Client: The target is a YfiR family protein from Azospirillum: MALGLALALAGVPGAGGGVGAASAEPLEAAVKATFLYKFIAFVSWPQTAFAAADSPFRLCVEGSDPFGELLDRAVAGQSAGGRPIELVRRPQFEKGAGCHVLYGTAPMDRLRGEPVLTVSDADAPGGSGAGAVITFMLREDRVRFVIDAAAAQDNRLAISSKLMSLAVRQ

The starting minibinder is: MVEEAERLLERLERTDDPEERRRLIERLIRVFVRFMRSEEARDPENRRRMRRLKRRFFMRFVEGGFFDDIELEQLFRMANVLI

The predicted pose of the binder on its target:
């Protein structure tokens, strides 16, 4: 089975209209999906974020999904704090939808005060989610992220000093 | 360093031992990081070869589901040499 993605000379010089819209590199997407999964272990949610002792940990992807099955593979069979991780994809999530992590590019200020680790991407097509706790970005071809500690506090999330130490200083 | 990275990656692709896998991941990341400051990296051909090995490494990692075999700090170091 050839899962080998040809790095192919698909670079035909075309009269493409828009630039930069849909060309996230598979490696970049894989790194971000892996970070998204790894972040979970370094953030603490209040117990009130969970409806019951056996409620799943919900990882939500809102709108356009840059990860595809990469994220499914990352969370397959995995648990967070003893809770199975449930990956949920919808065009939009409302306040109170039960997400513990939400990745998206729509404004995140609407989720302020909810116990949700909001994650966005400054380089995604269509802009980044204003007010996200964590925002991915590219710096010199490196995947980086910033953490908004005030937003985390507003959402009653505790972020470990180890994770904070890896974020870009603002 | 390119040949060293290739040998380590071939070993990583063959092993079924999680402990060996974790050790090989760390060794590979160290080679990738050291390469960035090496004389070998001055040659564009070596940079291209290493970039292909980095891609092959990370895609093998993803396809193999080895997310628990890489620590957050290792991932951060790898992300620093992504391209």
């Amino acid at each position: 089975m050839a899962l080998g993605l040809a790095l192919a000379l698909a670079g035909v010089p075309g009269a493409g209209g828009g630039v930069g819209a849909a060309s996230a590199e598979p490696l970049e997407a894989a790194v971000k999906a892996t970070f998204l999964y790894k972040f979970i272990a370094f953030v603490s949610w209040p117990q009130t974020a969970f409806a019951a002792a056996d409620s799943p940990f919900r990882l939500c992807v809102e709108g356009s999904d840059p990860f595809g099955e990469l994220l499914d593979r990352a969370v397959a069979g995995q648990s967070a704090g003893g809770r199975p991780i449930e990956l949920v994809r919808r065009p939009q999530f409302e306040k109170g939808a039960g997400c513990h992590v939400l990745y998206g590019t729509a404004p995140m200020d609407r989720l302020r005060g909810e116990p949700v680790l909001t994650v966005s991407d400054a380089d995604a097509p269509g802009g980044s989610g204003a007010g996200a706790v964590i925002t991915f970005m590219l710096r010199e071809d490196r995947v980086r992220f910033v953490i908004d500690a005030a937003a985390a506090q507003d959402n009653r999330l505790a972020i470990s000093s180890k994770l904070m130490s890896l974020a870009v200083r603002q | 360093m390119v040949e060293e990275a290739e040998r380590l990656l071939e070993r990583l692709e063959r092993t079924d031992d999680p402990e060996e896998r974790r050790r090989l991941i760390e060794r590979l990341i160290r080679v990738f990081v050291r390469f960035m400051r090496s004389e070998e990296a001055r040659d564009p051909e070596n940079r291209r070869r290493m970039r292909r090995l980095k891609r092959r490494f990370f895609m093998r990692f993803v396809e193999g589901g080895f997310f628990d075999d890489i620590e957050l700090e290792q991932l951060f170091r790898m992300a620093n040499v992504l391209i």

Consultant: Every structure and effect discussed here comes from computer prediction, not measurement.

Client: The first variant changes the binder's L to V at position 72 and A to I at position 79. Both sit in helix 4, L72 against the target's F35, F42, L163 and L166, and A79 against F35. What is the expected effect on binding?

Consultant: It is expected to diminish binding sharply. V72 loses target L163, while I79 adds V31. Valine may underfill its hydrophobic patch, or isoleucine may crowd a tight spot.

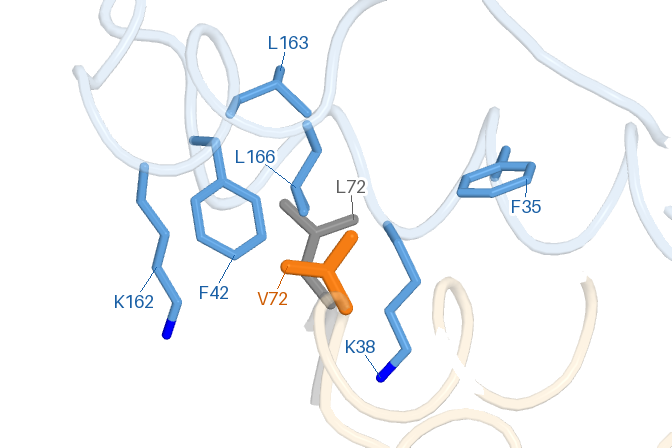
L to V at position 72 near target F35, F42 and L163, with the old side chain gray, the new orange and target residues blue. Here and below, any dashes link polar atoms that lie close in one sampled model; the text goes by what most predictions agree on, which may be fewer bonds.

Client: Back on the starting design, take I to E at position 70 and I to Y at position 83. These loop residues make a backbone hydrogen bond to target K38 and touch target D141, respectively. Does that hurt or help?

Consultant: It hurts badly in the prediction. No reliable binding arrangement emerges, so contacts cannot tell us why.

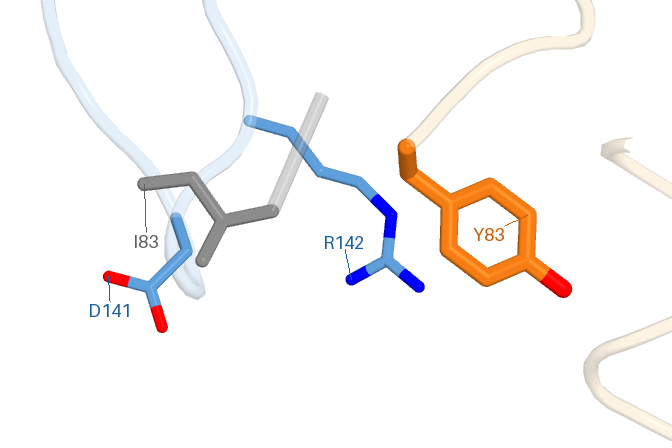
I to Y at position 83, overlaid on the earlier pose, beside target D141 and R142.

Client: Next come V to I at position 62, where helix 3 touches target L70, and L to T at position 72, on the F35 patch. Is binding strengthened, weakened or preserved?

Consultant: Weakened, by this estimate. I62 adds target A30 and R73, but T72 touches only K38 and F42. Small, polar threonine probably covers that greasy surface poorly.

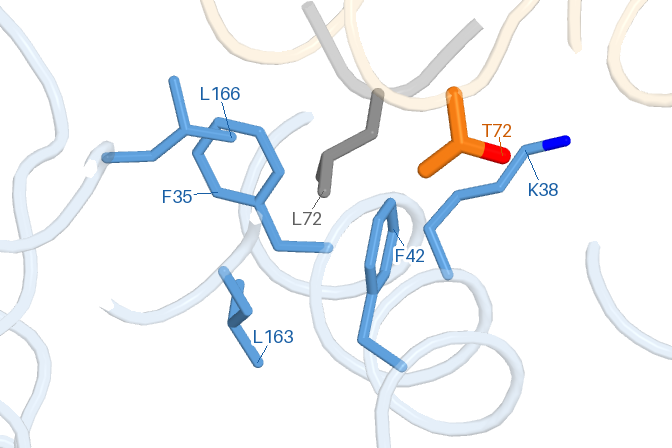
L to T at position 72, with target F35, K38, F42, L163 and L166.

Client: Binder L75 rests on target T34 and F35, and L82 on L27. True or false: L to R at position 75 with L to Y at position 82 would boost affinity.

Consultant: False; predicted affinity drops steeply, and the model cannot place the binder with confidence. Burying a charge against F35 could be costly, though the tyrosine may also contribute.

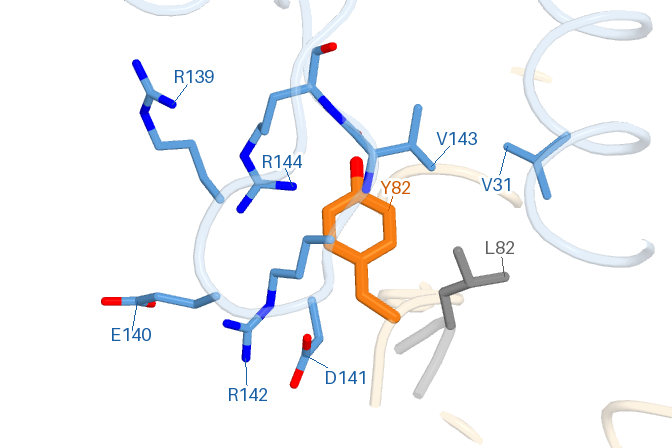
L to Y at position 82, overlaid on the earlier pose, near target V31 and R139 through R144.

Client: What should I expect from F to G at position 67? This loop phenylalanine lies against target T34, Y37 and A74, and its backbone bonds to K38.

Consultant: Essentially no effect is expected, so the starting design stays. G67 keeps only the K38 bond, while binder A79 gains a backbone bond to target V143. The ring seems dispensable here, perhaps because contacts elsewhere compensate.

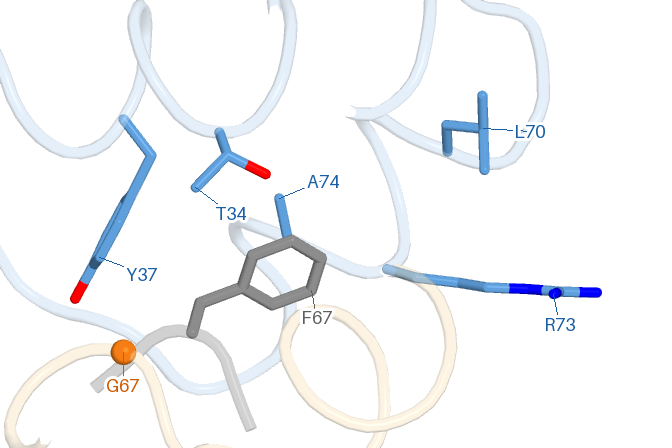
F to G at position 67, with target T34, Y37 and A74.

Client: Consider I to F at position 70, L to F at position 72 and I to Q at position 83. The originals contact target K38, the F35 patch and D141, respectively. Help or harm?

Consultant: Harm, the model says. F70 keeps the K38 bond, F72 reaches further to target F39 and F145, and Q83 bonds to the V143 backbone. But the binder shifts, and its L75 leaves F35. Added bulk may displace existing packing.

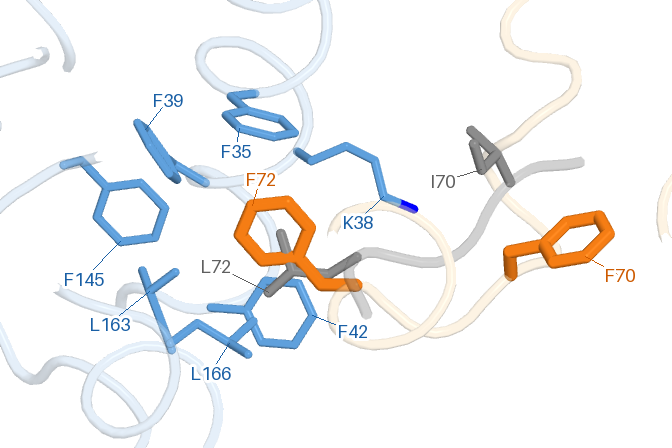
I to F at position 70 and L to F at position 72, near target F35, K38, F39 and F145.

Client: What is your estimate for F to I at position 58 with N to Q at position 80? Binder F58 covers target L27, A30, V31 and T34, while N80 hydrogen-bonds to R142 and R144.

Consultant: Predicted binding strengthens, making this the running best. I58 touches just A30 and V31. Q80 keeps both bonds and adds one to the target's V143 backbone, as does binder A79. Less bulk or glutamine's longer reach may seat helix 4 better against that strand.

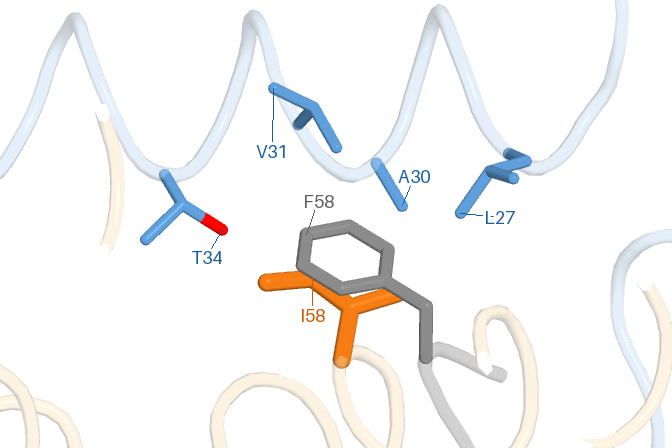
F to I at position 58, with target L27, A30, V31 and T34.

Client: In that design, A79 touches target F35 and V143, and L82 touches L27 and V143 and bonds to the D141 backbone. True or false: A to M at position 79 with L to F at position 82 raises affinity.

Consultant: False; computed affinity falls a long way. M79 contacts V31 and F35, F82 only grazes D141 and R142, and both backbone bonds vanish. Larger side chains probably hold the binder off the strand.

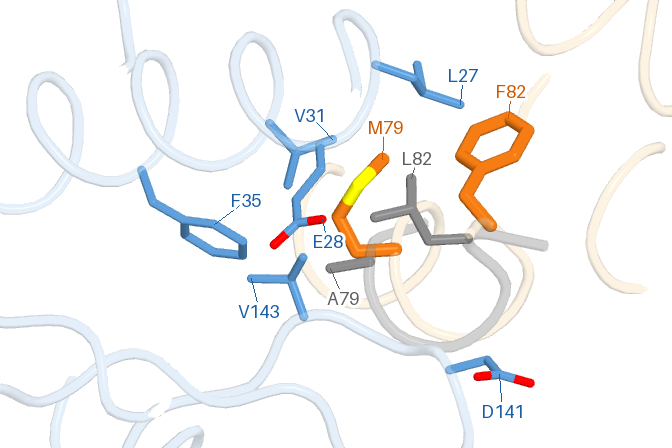
A to M at position 79 and L to F at position 82, near target V31, F35, D141 and V143.

Client: What is expected from R to Y at position 55 with V to L at position 62? Binder R55 skims target P26 and L27, and V62 touches L70 and R73.

Consultant: Enhanced binding is expected, and both substitutions join the running best. Y55 lies against target P26, L27 and A30, while L62 reaches A30, A33, T34 and A74. Both plausibly cover this largely nonpolar surface better.

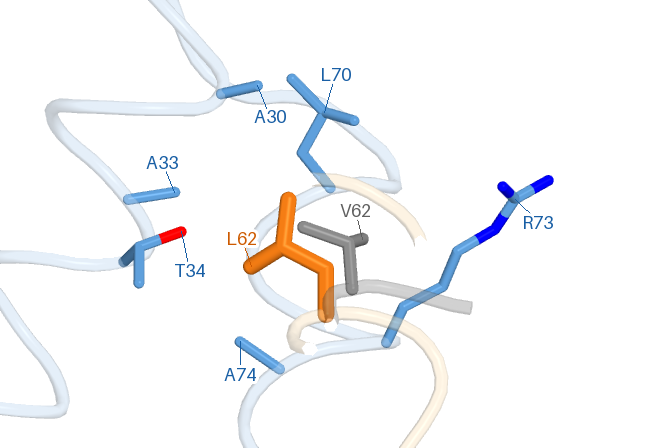
V to L at position 62, with target A30, A33, T34 and A74.

Client: Now take I to V at position 58, M to L at position 78 and I to F at position 83. I58 contacts target A30 and V31, M78 brushes L27 and V31, and I83 brushes D141. Does this hurt or help?

Consultant: It helps in the prediction, and all three carry forward. V58 keeps both contacts, L78 has no lasting target partner, and F83 settles against D141. These modest differences do not single out a cause.

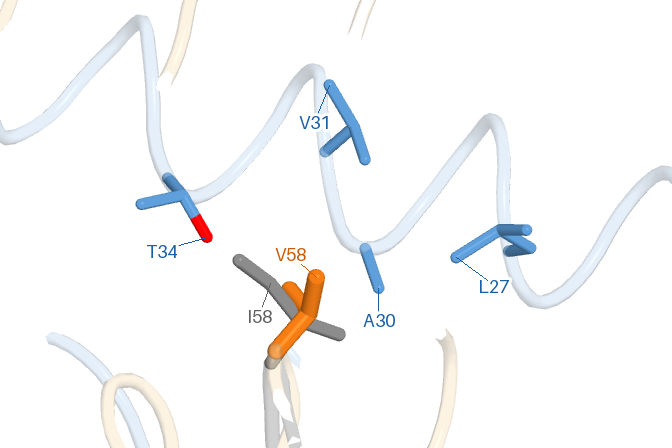
I to V at position 58, with target A30 and V31.

Client: How would you rate L to I at position 62, E to Q at position 63 and L to F at position 82? L62 touches target A30, A33 and A74, E63 forms a salt bridge with R73, and L82 touches L27, V31 and V143.

Consultant: Binding weakens greatly, by this estimate. I62 trades A33 and A74 for L70 and R73, neutral Q63 loses the salt bridge, and F82 merely grazes D141. Any of these losses could matter.

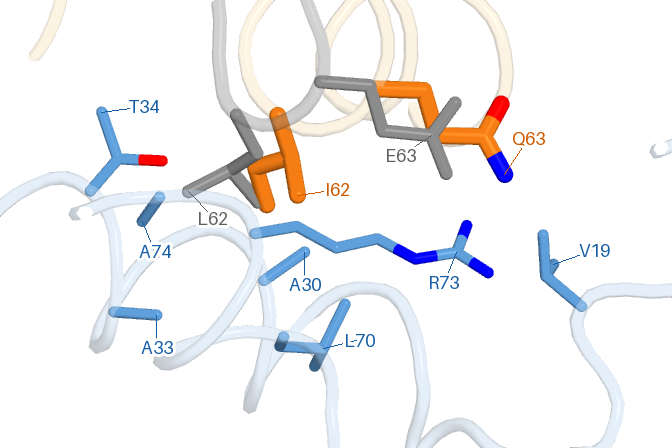
L to I at position 62 and E to Q at position 63, near target A30, L70, R73 and A74.

Client: True or false: L to E at position 62 alone, replacing the leucine on those three target alanines, would boost affinity.

Consultant: False; modelled affinity goes down. E62 leaves the alanines and pairs with target R73, while binder E63 loses that bridge. The variant apparently sacrifices hydrophobic packing just to move a charge pair.

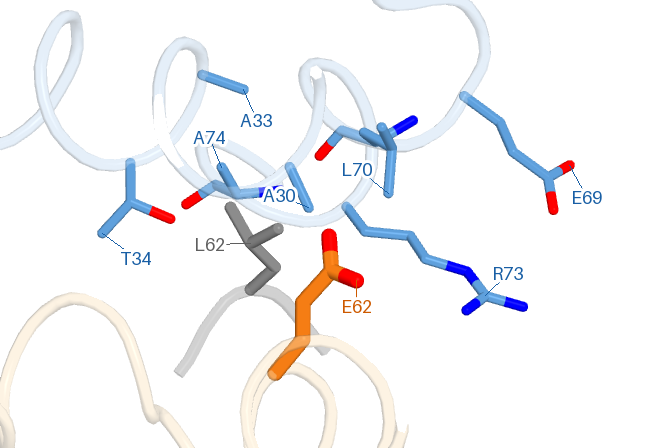
L to E at position 62, with target A30, A33, R73 and A74.

Client: Binder M59 touches target L70, and F83 touches D141. What would M to K at position 59 with F to Y at position 83 do?

Consultant: No real change is expected, so neither is kept. K59 hardly reaches L70, while Y83 adds target A24 and a hydrogen bond to E28. Loss and gain may cancel. Tyrosine's tolerance here casts suspicion on E70 in the second variant.

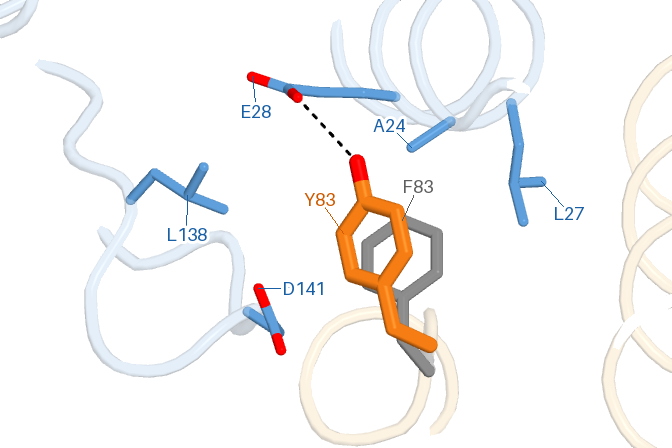
F to Y at position 83, with target A24, E28 and D141.

Client: Does F to N at position 83 alone, at that D141 contact, hurt or help?

Consultant: It is predicted to help, and becomes the running best. N83 still touches D141, so the contacts offer no explanation. A small polar group may suit the chain's end beside an acidic residue.

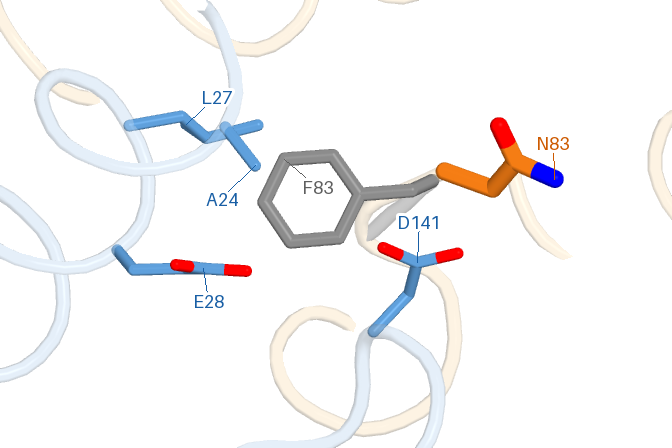
F to N at position 83, with target E28 and D141.

Client: Binder K54 leans on target L27, and I70's backbone bonds to K38. What is your estimate for K to D at position 54 with I to L at position 70?

Consultant: Predicted binding is much weaker, with no dependable arrangement of the complex. Short, charged aspartate might suit L27 poorly, or leucine might disturb the loop, but both are guesses.

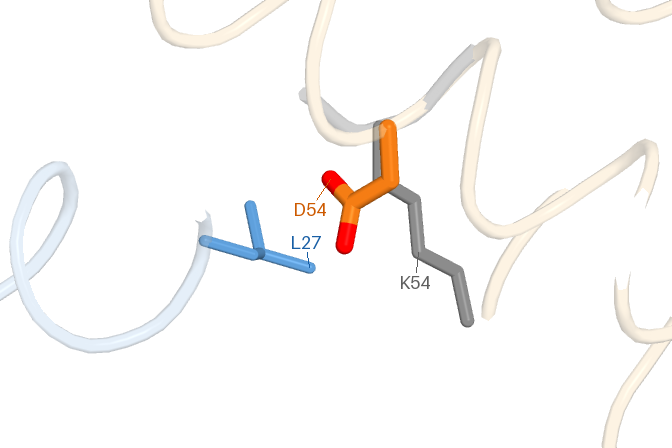
K to D at position 54, overlaid on the earlier pose, beside target L27.

Client: E63 pairs with target R73, Q74 has no stable target contact, and A79 touches F35 and bonds to V143. True or false: E to I at position 63, Q to A at position 74 and A to M at position 79 raise affinity.

Consultant: False; predicted affinity plunges, and the binder shifts. I63 touches target A30, L70, R73 and A74, binder A74 stays uninvolved, and M79 contacts V31 and F35. The extra packing probably cannot replace the lost salt bridge and backbone bond.

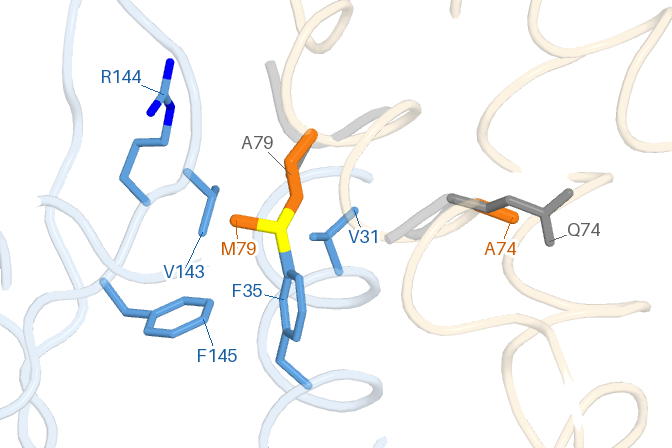
Q to A at position 74 and A to M at position 79, near target V31, F35 and V143.

Client: What about E to I at position 63, at the R73 bridge, with E to L at position 73, where the binder skims target K162 and L166?

Consultant: It is expected to diminish binding severely. I63 scarcely touches target R73, and L73 only brushes L166. The lost bridge is a likely cause, though removing an acid near K162 could contribute.

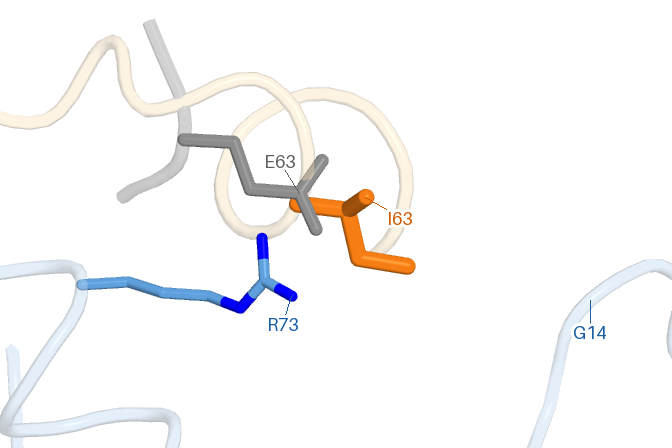
E to I at position 63, with target R73.

Client: Which design is best overall, and what does this target want?

Consultant: The best carries Y55, V58, L62, L78, Q80 and N83. It is predicted to bind far better than the start, with a confidently modelled interface: MVEEAERLLERLERTDDPEERRRLIERLIRVFVRFMRSEEARDPENRRRMRRLKYRFVMRFLEGGFFDDIELEQLFRLAQVLN

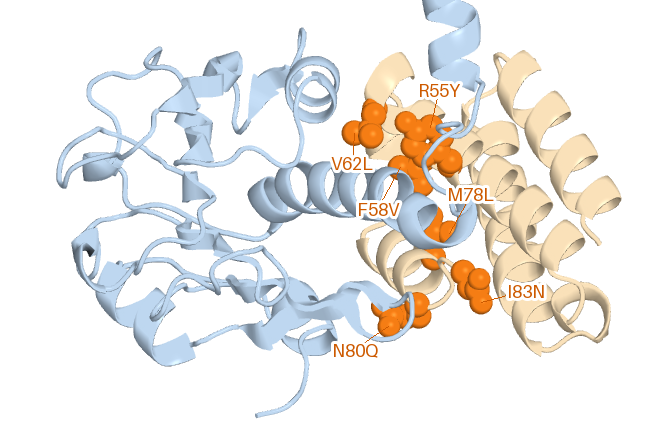
The final complex, with the target pale blue, the binder pale orange and side chains that differ from the start as orange spheres.

Consultant: The predictions favor hydrophobic side chains of the right size. On helix 3, that means Y55 over target P26 and L27, compact V58 on A30 and V31, and L62 between A30 and A74. On helix 4 and the tail, it means leucines at 72 and 75 around target F35, and at 82 against L27 and V143.

They also favor a few polar anchors: E63 paired with target R73, the loop's backbone bonds to K38, and small A79 with Q80 bonding to the V143 backbone. Asparagine is preferred at 83.

They argue against a negative charge at 62, neutralizing 63, enlarging 79, aromatics at 82, and replacing I70, L72 or L75. Of those warnings, only the one at 62 rests on a lone substitution; the others come from combinations and are less certain.